The target is a DNA-binding transcriptional regulator of the ArsR family, from the Terrabacteria group.

Target sequence: MSDDPLAGPVAATLGQLNPRRFEILLACIRLGGEFTTKDLREALPGSEPSLPRDLNALEDGGLLRADPPRAIARQGRPVTYTVAPQTRTVFVQIAQLVEDAYATPPGLSGI

Starting binder: LSKETRKLIRLLKEFRDAFKDFMKEFDKFFEKAKEELPTEEDYDRVSKAFNRVWNAFNKLIEELEQ

Predicted complex (target, then binder):
Amino acid sequence: MSDDPLAGPVAATLGQLNPRRFEILLACIRLGGEFTTKDLREALPGSEPSLPRDLNALEDGGLLRADPPRAIARQGRPVTYTVAPQTRTVFVQIAQLVEDAYATPPGLSGI
Amino acid sequence: LSKETRKLIRLLKEFRDAFKDFMKEFDKFFEKAKEELPTEEDYDRVSKAFNRVWNAFNKLIEELEQ
């Protein structure tokens, strides 16, 4: 495998994305531009208890960018998010992994 | 092929097919959101497609963890 800079984000998305987090991502895409957790709470009234963890997972997956990044966001600074420019590409790379796996399924003889 | 291998191939095909359908719906949603406000139906369509991927993925993982 190459030193693909998206390999980490792809792996994180596969391991952490679920239907709830995907719904949050859709709301982020619809909001567009820069947005805050307040904007998301207004767009998704039922999401509040898990929203911080879900946003962290989406950031880990390379699907959102946060300013400031998560490592420093806990110092009381307000955080703004954007949908990462690479978001669609992450899903395209997952689609390619799925196609590759189907072309060479696990468990077939390696002749 | 063994029974286990044939089941894995079937589950992988189901996952691949669901993912292809999902990518079509996701691309539509992503492009529409740049131009217009997505409707509730748009959300529902892509969310359902993702749910099918999620279900197929979990079945595949469960089989691999046997």

All structures and binding outcomes here come from prediction, and none has been measured.

## Step 1: positions 30 and 54

Swapping the binder's F to I at position 30 and W to F at position 54 is predicted to stabilize the complex. F54 keeps the tryptophan's contacts with target N18 and P19, while I30 loses target T87 and only grazes target I29. Packing also thins elsewhere, so the contacts don't explain the gain. Both swaps carry forward.

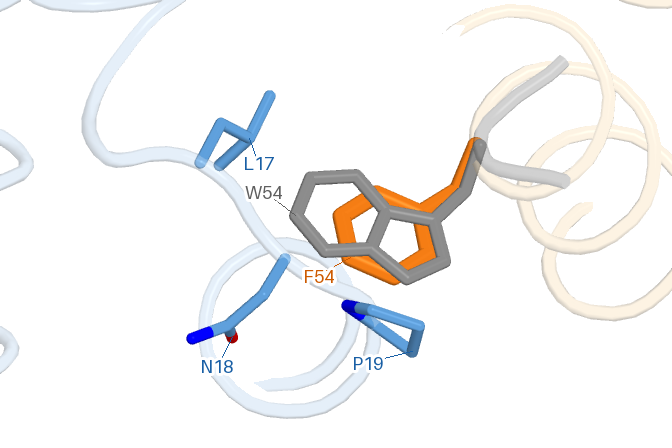
W to F at position 54, with the old side chain gray, the new one orange, and target L17, N18 and P19 blue. These views use one predicted model apiece and draw its polar contacts as dashes; only those that persist from model to model count as bonds in the text.

## Step 2: positions 8 and 33

L to Y at position 8 with A to Y at position 33 is expected to hurt badly. Y8 stays against target P106 and hydrogen-bonds to target D4. Y33 trades alanine's faint touch on target I29 for packing and a backbone hydrogen bond at target R30. The extra bulk may shift the fit despite these bonds. Neither swap is kept.

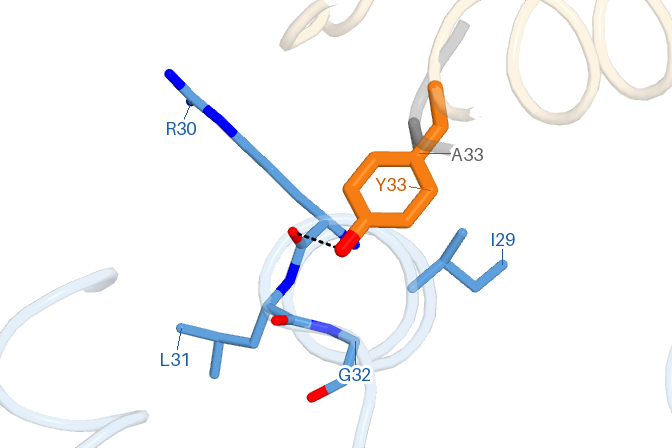
A to Y at position 33, beside target I29, R30, L31 and G32.

## Step 3: positions 15 and 20

Together, F to L at position 15 and K to R at position 20 are expected to help. Leucine covers target V98 as phenylalanine does. Where lysine has no steady partner, R20 forms a salt bridge with target E99, taking over from binder R16. Either swap could be responsible, and both join the best design so far.

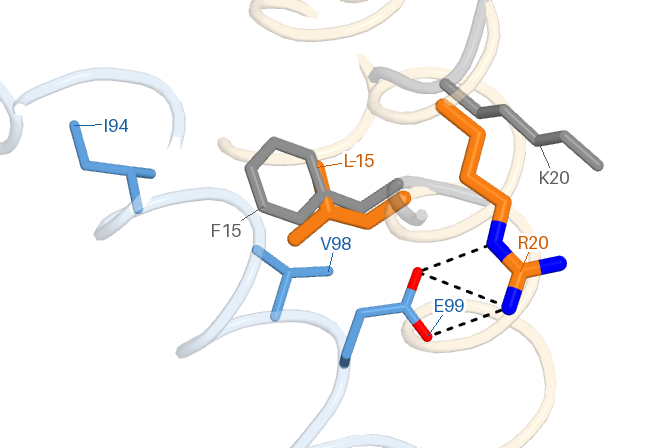
F to L at position 15 and K to R at position 20, with target I94, V98 and E99.

## Step 4: positions 29 and 43

Predicted stability hardly moves with F to L at position 29 and Y to F at position 43. F43 still meets target L26 and R30, suggesting the hydroxyl is dispensable. L29 gives up most of the ring's packing against target L26 and I29, apparently at little cost. The pair is set aside.

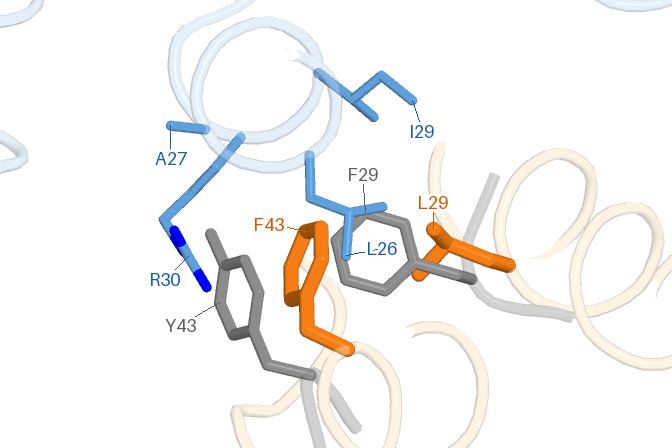
F to L at position 29 and Y to F at position 43, near target L26, I29 and R30.

## Step 5: positions 19 and 33

F to Y at position 19 plus A to V at position 33 is expected to neither help nor hurt. Y19 retains target I94 and A95 and hydrogen-bonds to the backbone of target F91, while V33 settles against target I29 and R30. Binder S47 loses its hydrogen bond to target E23, possibly offsetting those gains. Nothing carries forward.

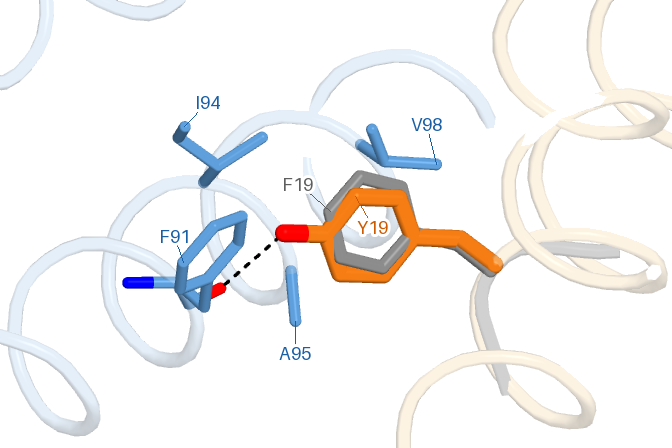
F to Y at position 19, among target F91, I94, A95 and V98.

## Step 6: positions 9 and 54

Changing I to L at position 9 and F to Y at position 54 is predicted to destabilize the complex. L9 keeps target P105 but loses target L108, and binder L12 slips off that proline. Y54 meets target N18 and P19 as before. Looser packing on the target's tail is a plausible cause, though the hydroxyl could contribute. Both swaps are dropped.

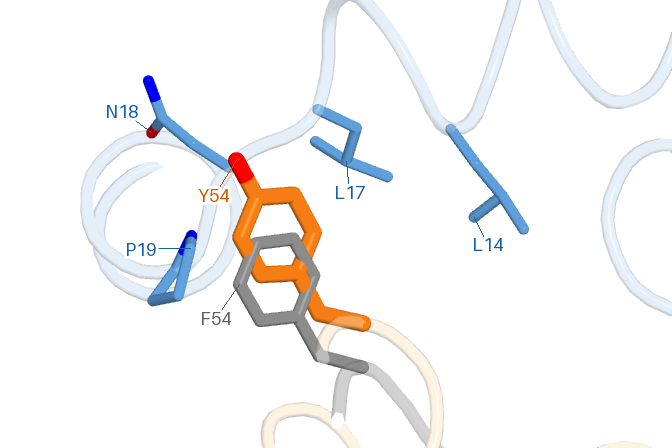
F to Y at position 54, beside target L14, L17, N18 and P19.

## Step 7: positions 19 and 47

With F to M at position 19 and S to A at position 47, predicted binding is about the same. Methionine takes the ring's place on target I94 and A95. A47 touches target E23 without serine's hydrogen bond, so that bond looks optional. The best design so far stands.

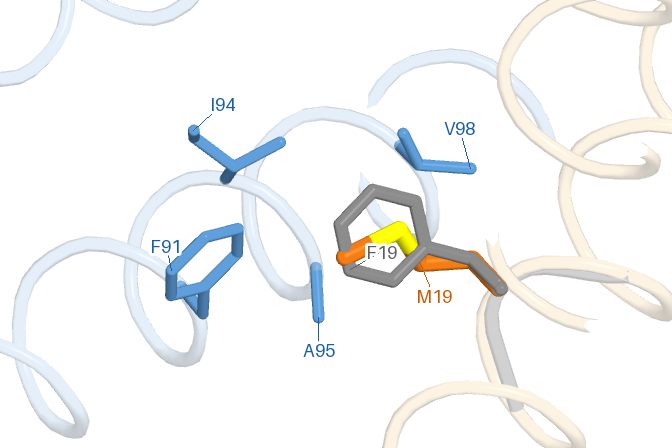
F to M at position 19, facing target F91, I94, A95 and V98.

## Step 8: positions 22 and 54

F to R at position 22 and F to H at position 54 are predicted to destabilize the complex severely, and are discarded. The binder can no longer be placed reliably, so its new contacts are unknown. Binder F22 normally lies against target F22 and F91, an aromatic patch probably hostile to a charge. Polar histidine may also suit target P19 less than phenylalanine does.

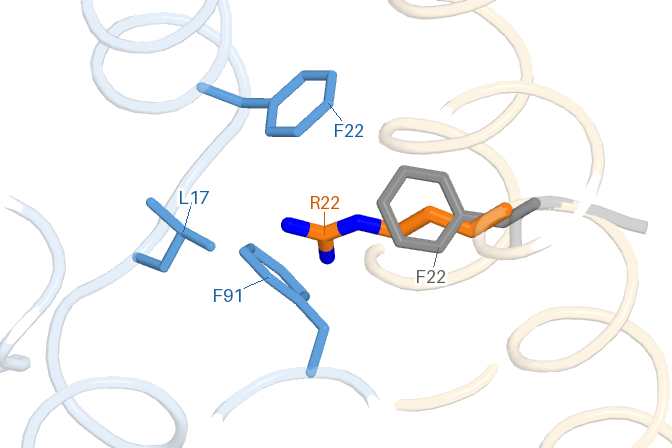
F to R at position 22, overlaid on the earlier design's pose, with target L17, F22 and F91.

## Step 9: positions 19 and 20

F to L at position 19 with R to D at position 20 is expected to make little difference. L19 holds target I94 and A95 and adds V98. D20 loses the salt bridge to target E99, but binder R16 picks it up, which suggests either arginine can serve. Neither swap is adopted.

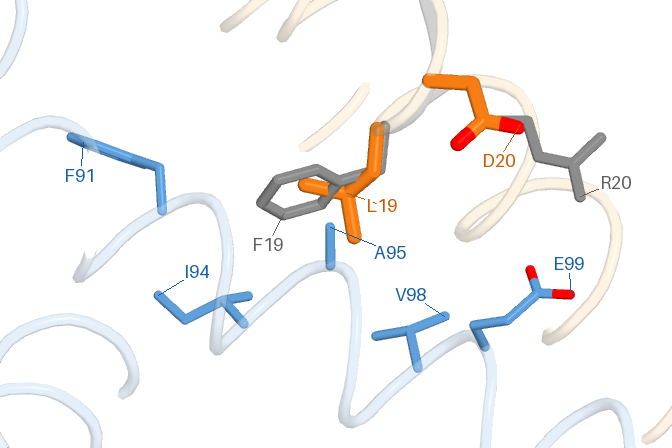
F to L at position 19 and R to D at position 20, near target I94, A95, V98 and E99.

## Step 10: positions 8 and 50

Swapping L to N at position 8 and F to L at position 50 is expected to hurt greatly, and leaves no trustworthy model of the complex. In the best design so far, L8 rests on target P106 and F50 spans target L17, N18, P19 and F22. Leucine may be too small for that patch, though the asparagine could share the blame. Both are rejected.

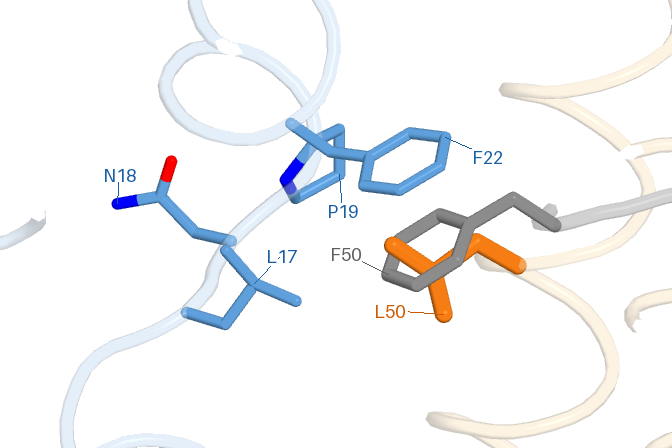
F to L at position 50, with target L17, N18, P19 and F22.

## Step 11: positions 19 and 65

F to M at position 19, now with E to A at position 65, leaves predicted stability essentially unchanged. Methionine again preserves the packing on target I94 and A95, and position 65 has no steady target partner either way. The swaps are left out.

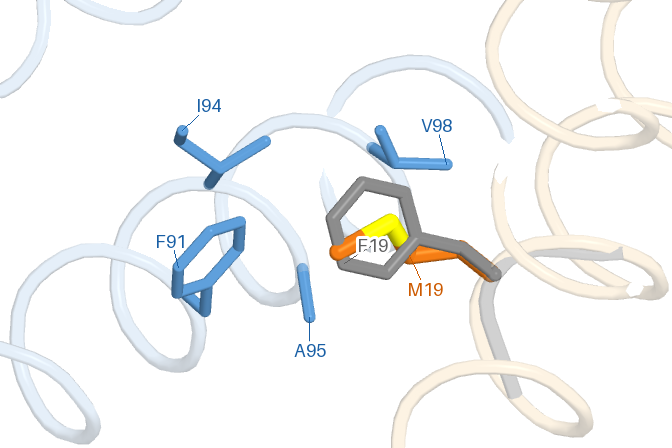
F to M at position 19, beside target F91, I94, A95 and V98.

## Step 12: positions 8 and 15

L to I at position 8 and L to H at position 15 are expected to be neutral together. I8 lets go of target P106, so that contact seems expendable. H15 rests on target V98 just as leucine does, suggesting some tolerance for polarity here. Neither is retained.

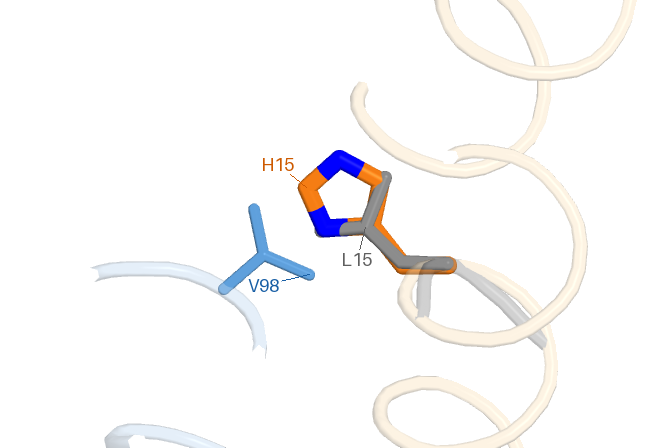
L to H at position 15, next to target V98.

## Step 13: positions 19 and 29

Pairing F to M at position 19 with F to V at position 29 has no clear effect on predicted binding. M19 maintains contact with target I94 and A95, while V29 only brushes target L26 and I29. As in step 4, a smaller hydrophobic residue seems acceptable at 29. The best design so far is unchanged.

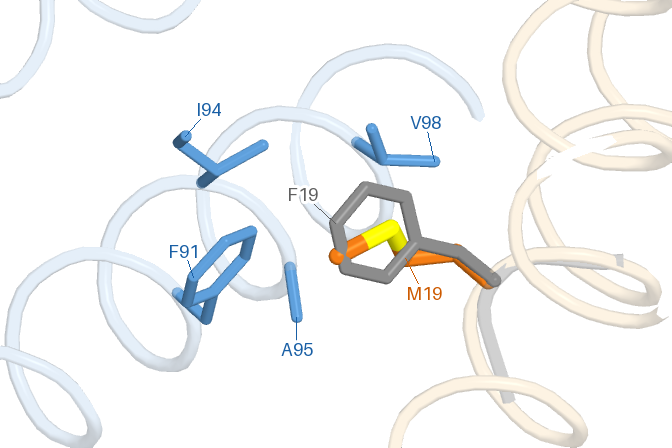
F to M at position 19, shown with target F91, I94, A95 and V98.

## Step 14: positions 15 and 29

L to F at position 15 with F to K at position 29 is predicted to destabilize the complex sharply, and no dependable binding arrangement emerges. F15 already sits on target V98 in the starting binder, so lysine is the likelier culprit: it would bring a charge to hydrophobic target L26 and I29. Both swaps are dropped.

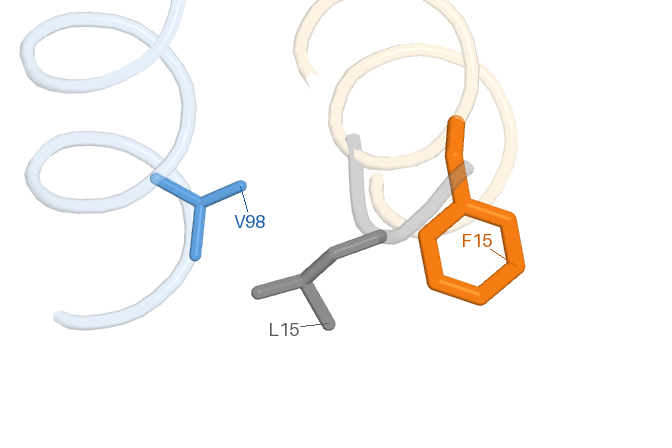
L to F at position 15, superimposed on the earlier design's pose, beside target V98.

## Step 15: positions 12 and 54

Changing L to E at position 12 and F to W at position 54 is expected to hurt a great deal. E12 keeps target Y102 but loses target A101 and P105, nonpolar partners that probably suit leucine better than a carboxylate. W54 touches target L17 as well as N18 and P19, but reverses part of step 1 and may contribute. Neither carries forward.

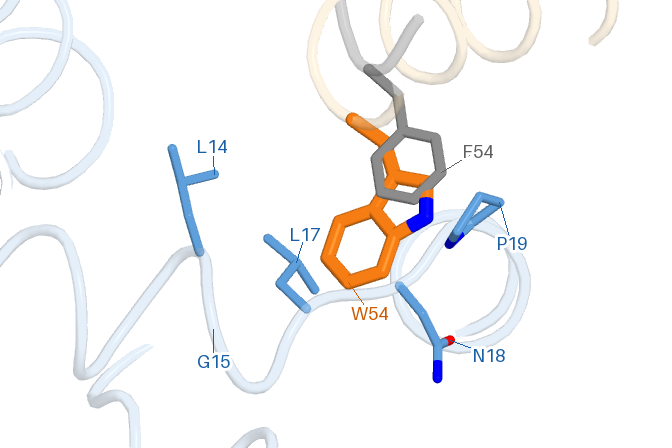
F to W at position 54, near target L14, L17, N18 and P19.

## Step 16: positions 12 and 16

L to Y at position 12 and R to Y at position 16 are predicted to destabilize the complex. Y12 loses target P105 but reaches target L6 and P106 and hydrogen-bonds to target D4. Y16 loses target V98, and binder R20's salt bridge to target E99 disappears. Leaving that glutamate unpaired may outweigh the new contacts. The pair is discarded.

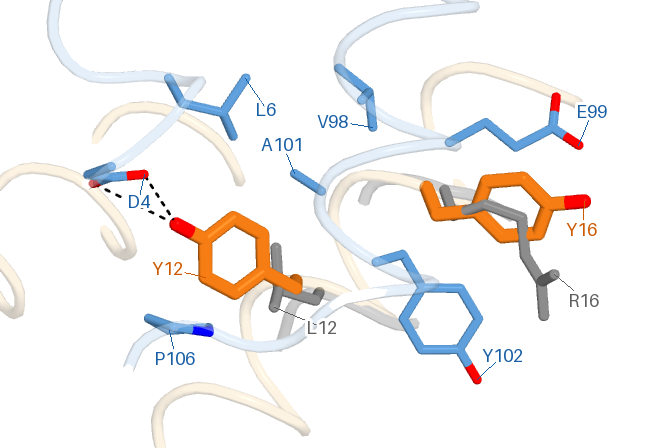
L to Y at position 12 and R to Y at position 16, with target D4, L6, V98, E99 and Y102.

## Step 17: positions 13 and 27

K to V at position 13 plus D to V at position 27 is expected to hurt, and is not kept. V13 still touches target Y102, though binder L12 no longer does. V27 merely packs against target R88, whose salt bridge passes from binder D27 to binder E31. Valine's poor fit in helices may also matter.

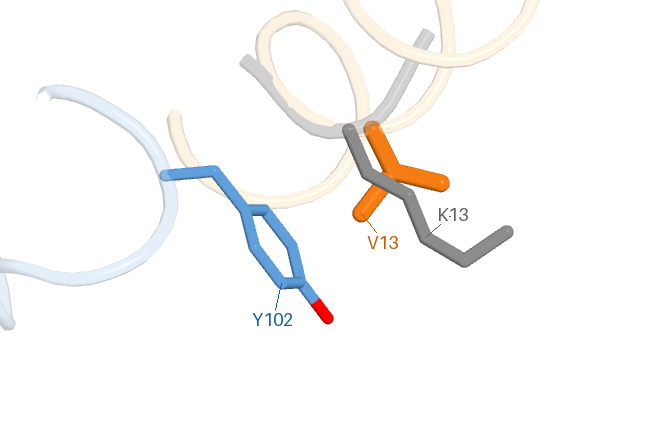
K to V at position 13, against target Y102.

## The resulting design

The overall best comes from step 3 and is predicted to form a far more stable complex than the starting binder. It carries F to I at position 30, W to F at position 54, F to L at position 15 and K to R at position 20.

Final binder: LSKETRKLIRLLKELRDAFRDFMKEFDKFIEKAKEELPTEEDYDRVSKAFNRVFNAFNKLIEELEQ

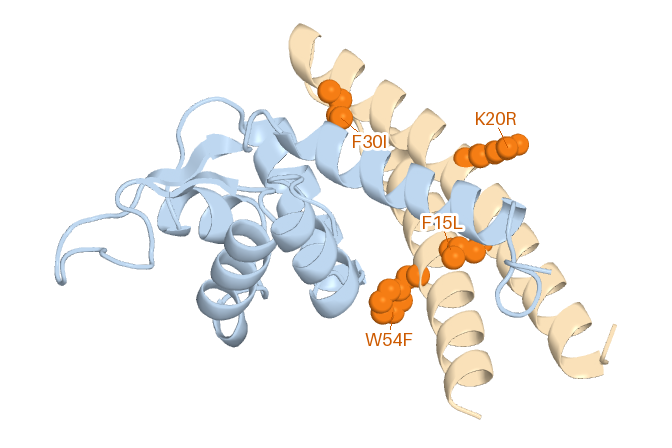
The final complex, with the target pale blue, the binder pale orange and the swapped side chains as orange spheres.

## What this target wants

The predictions favor a hydrophobic face built from both binder helices. Binder F22 and F26 cover target F22 and F91, while binder F50 and F54 meet the target around N18 and P19. Phenylalanine is the favored choice at these positions, although 26 is untested and every swap comes paired with another. Binder I9 and L12 supply aliphatic packing around target P105.

Charges are favored where they have partners: arginine at binder 16 or 20 for target E99, and aspartate at binder 27 for target R88. Binder position 19 accepts F, Y, M or L, and position 29 tolerates smaller hydrophobic residues.

The predictions argue against charges at binder 12, 22 and 29, shrinking 50, tyrosines together at 8 and 33, and valines together at 13 and 27. Added hydrogen bonds bring no predicted gain in these steps, so preserving the nonpolar fit looks like the better priority.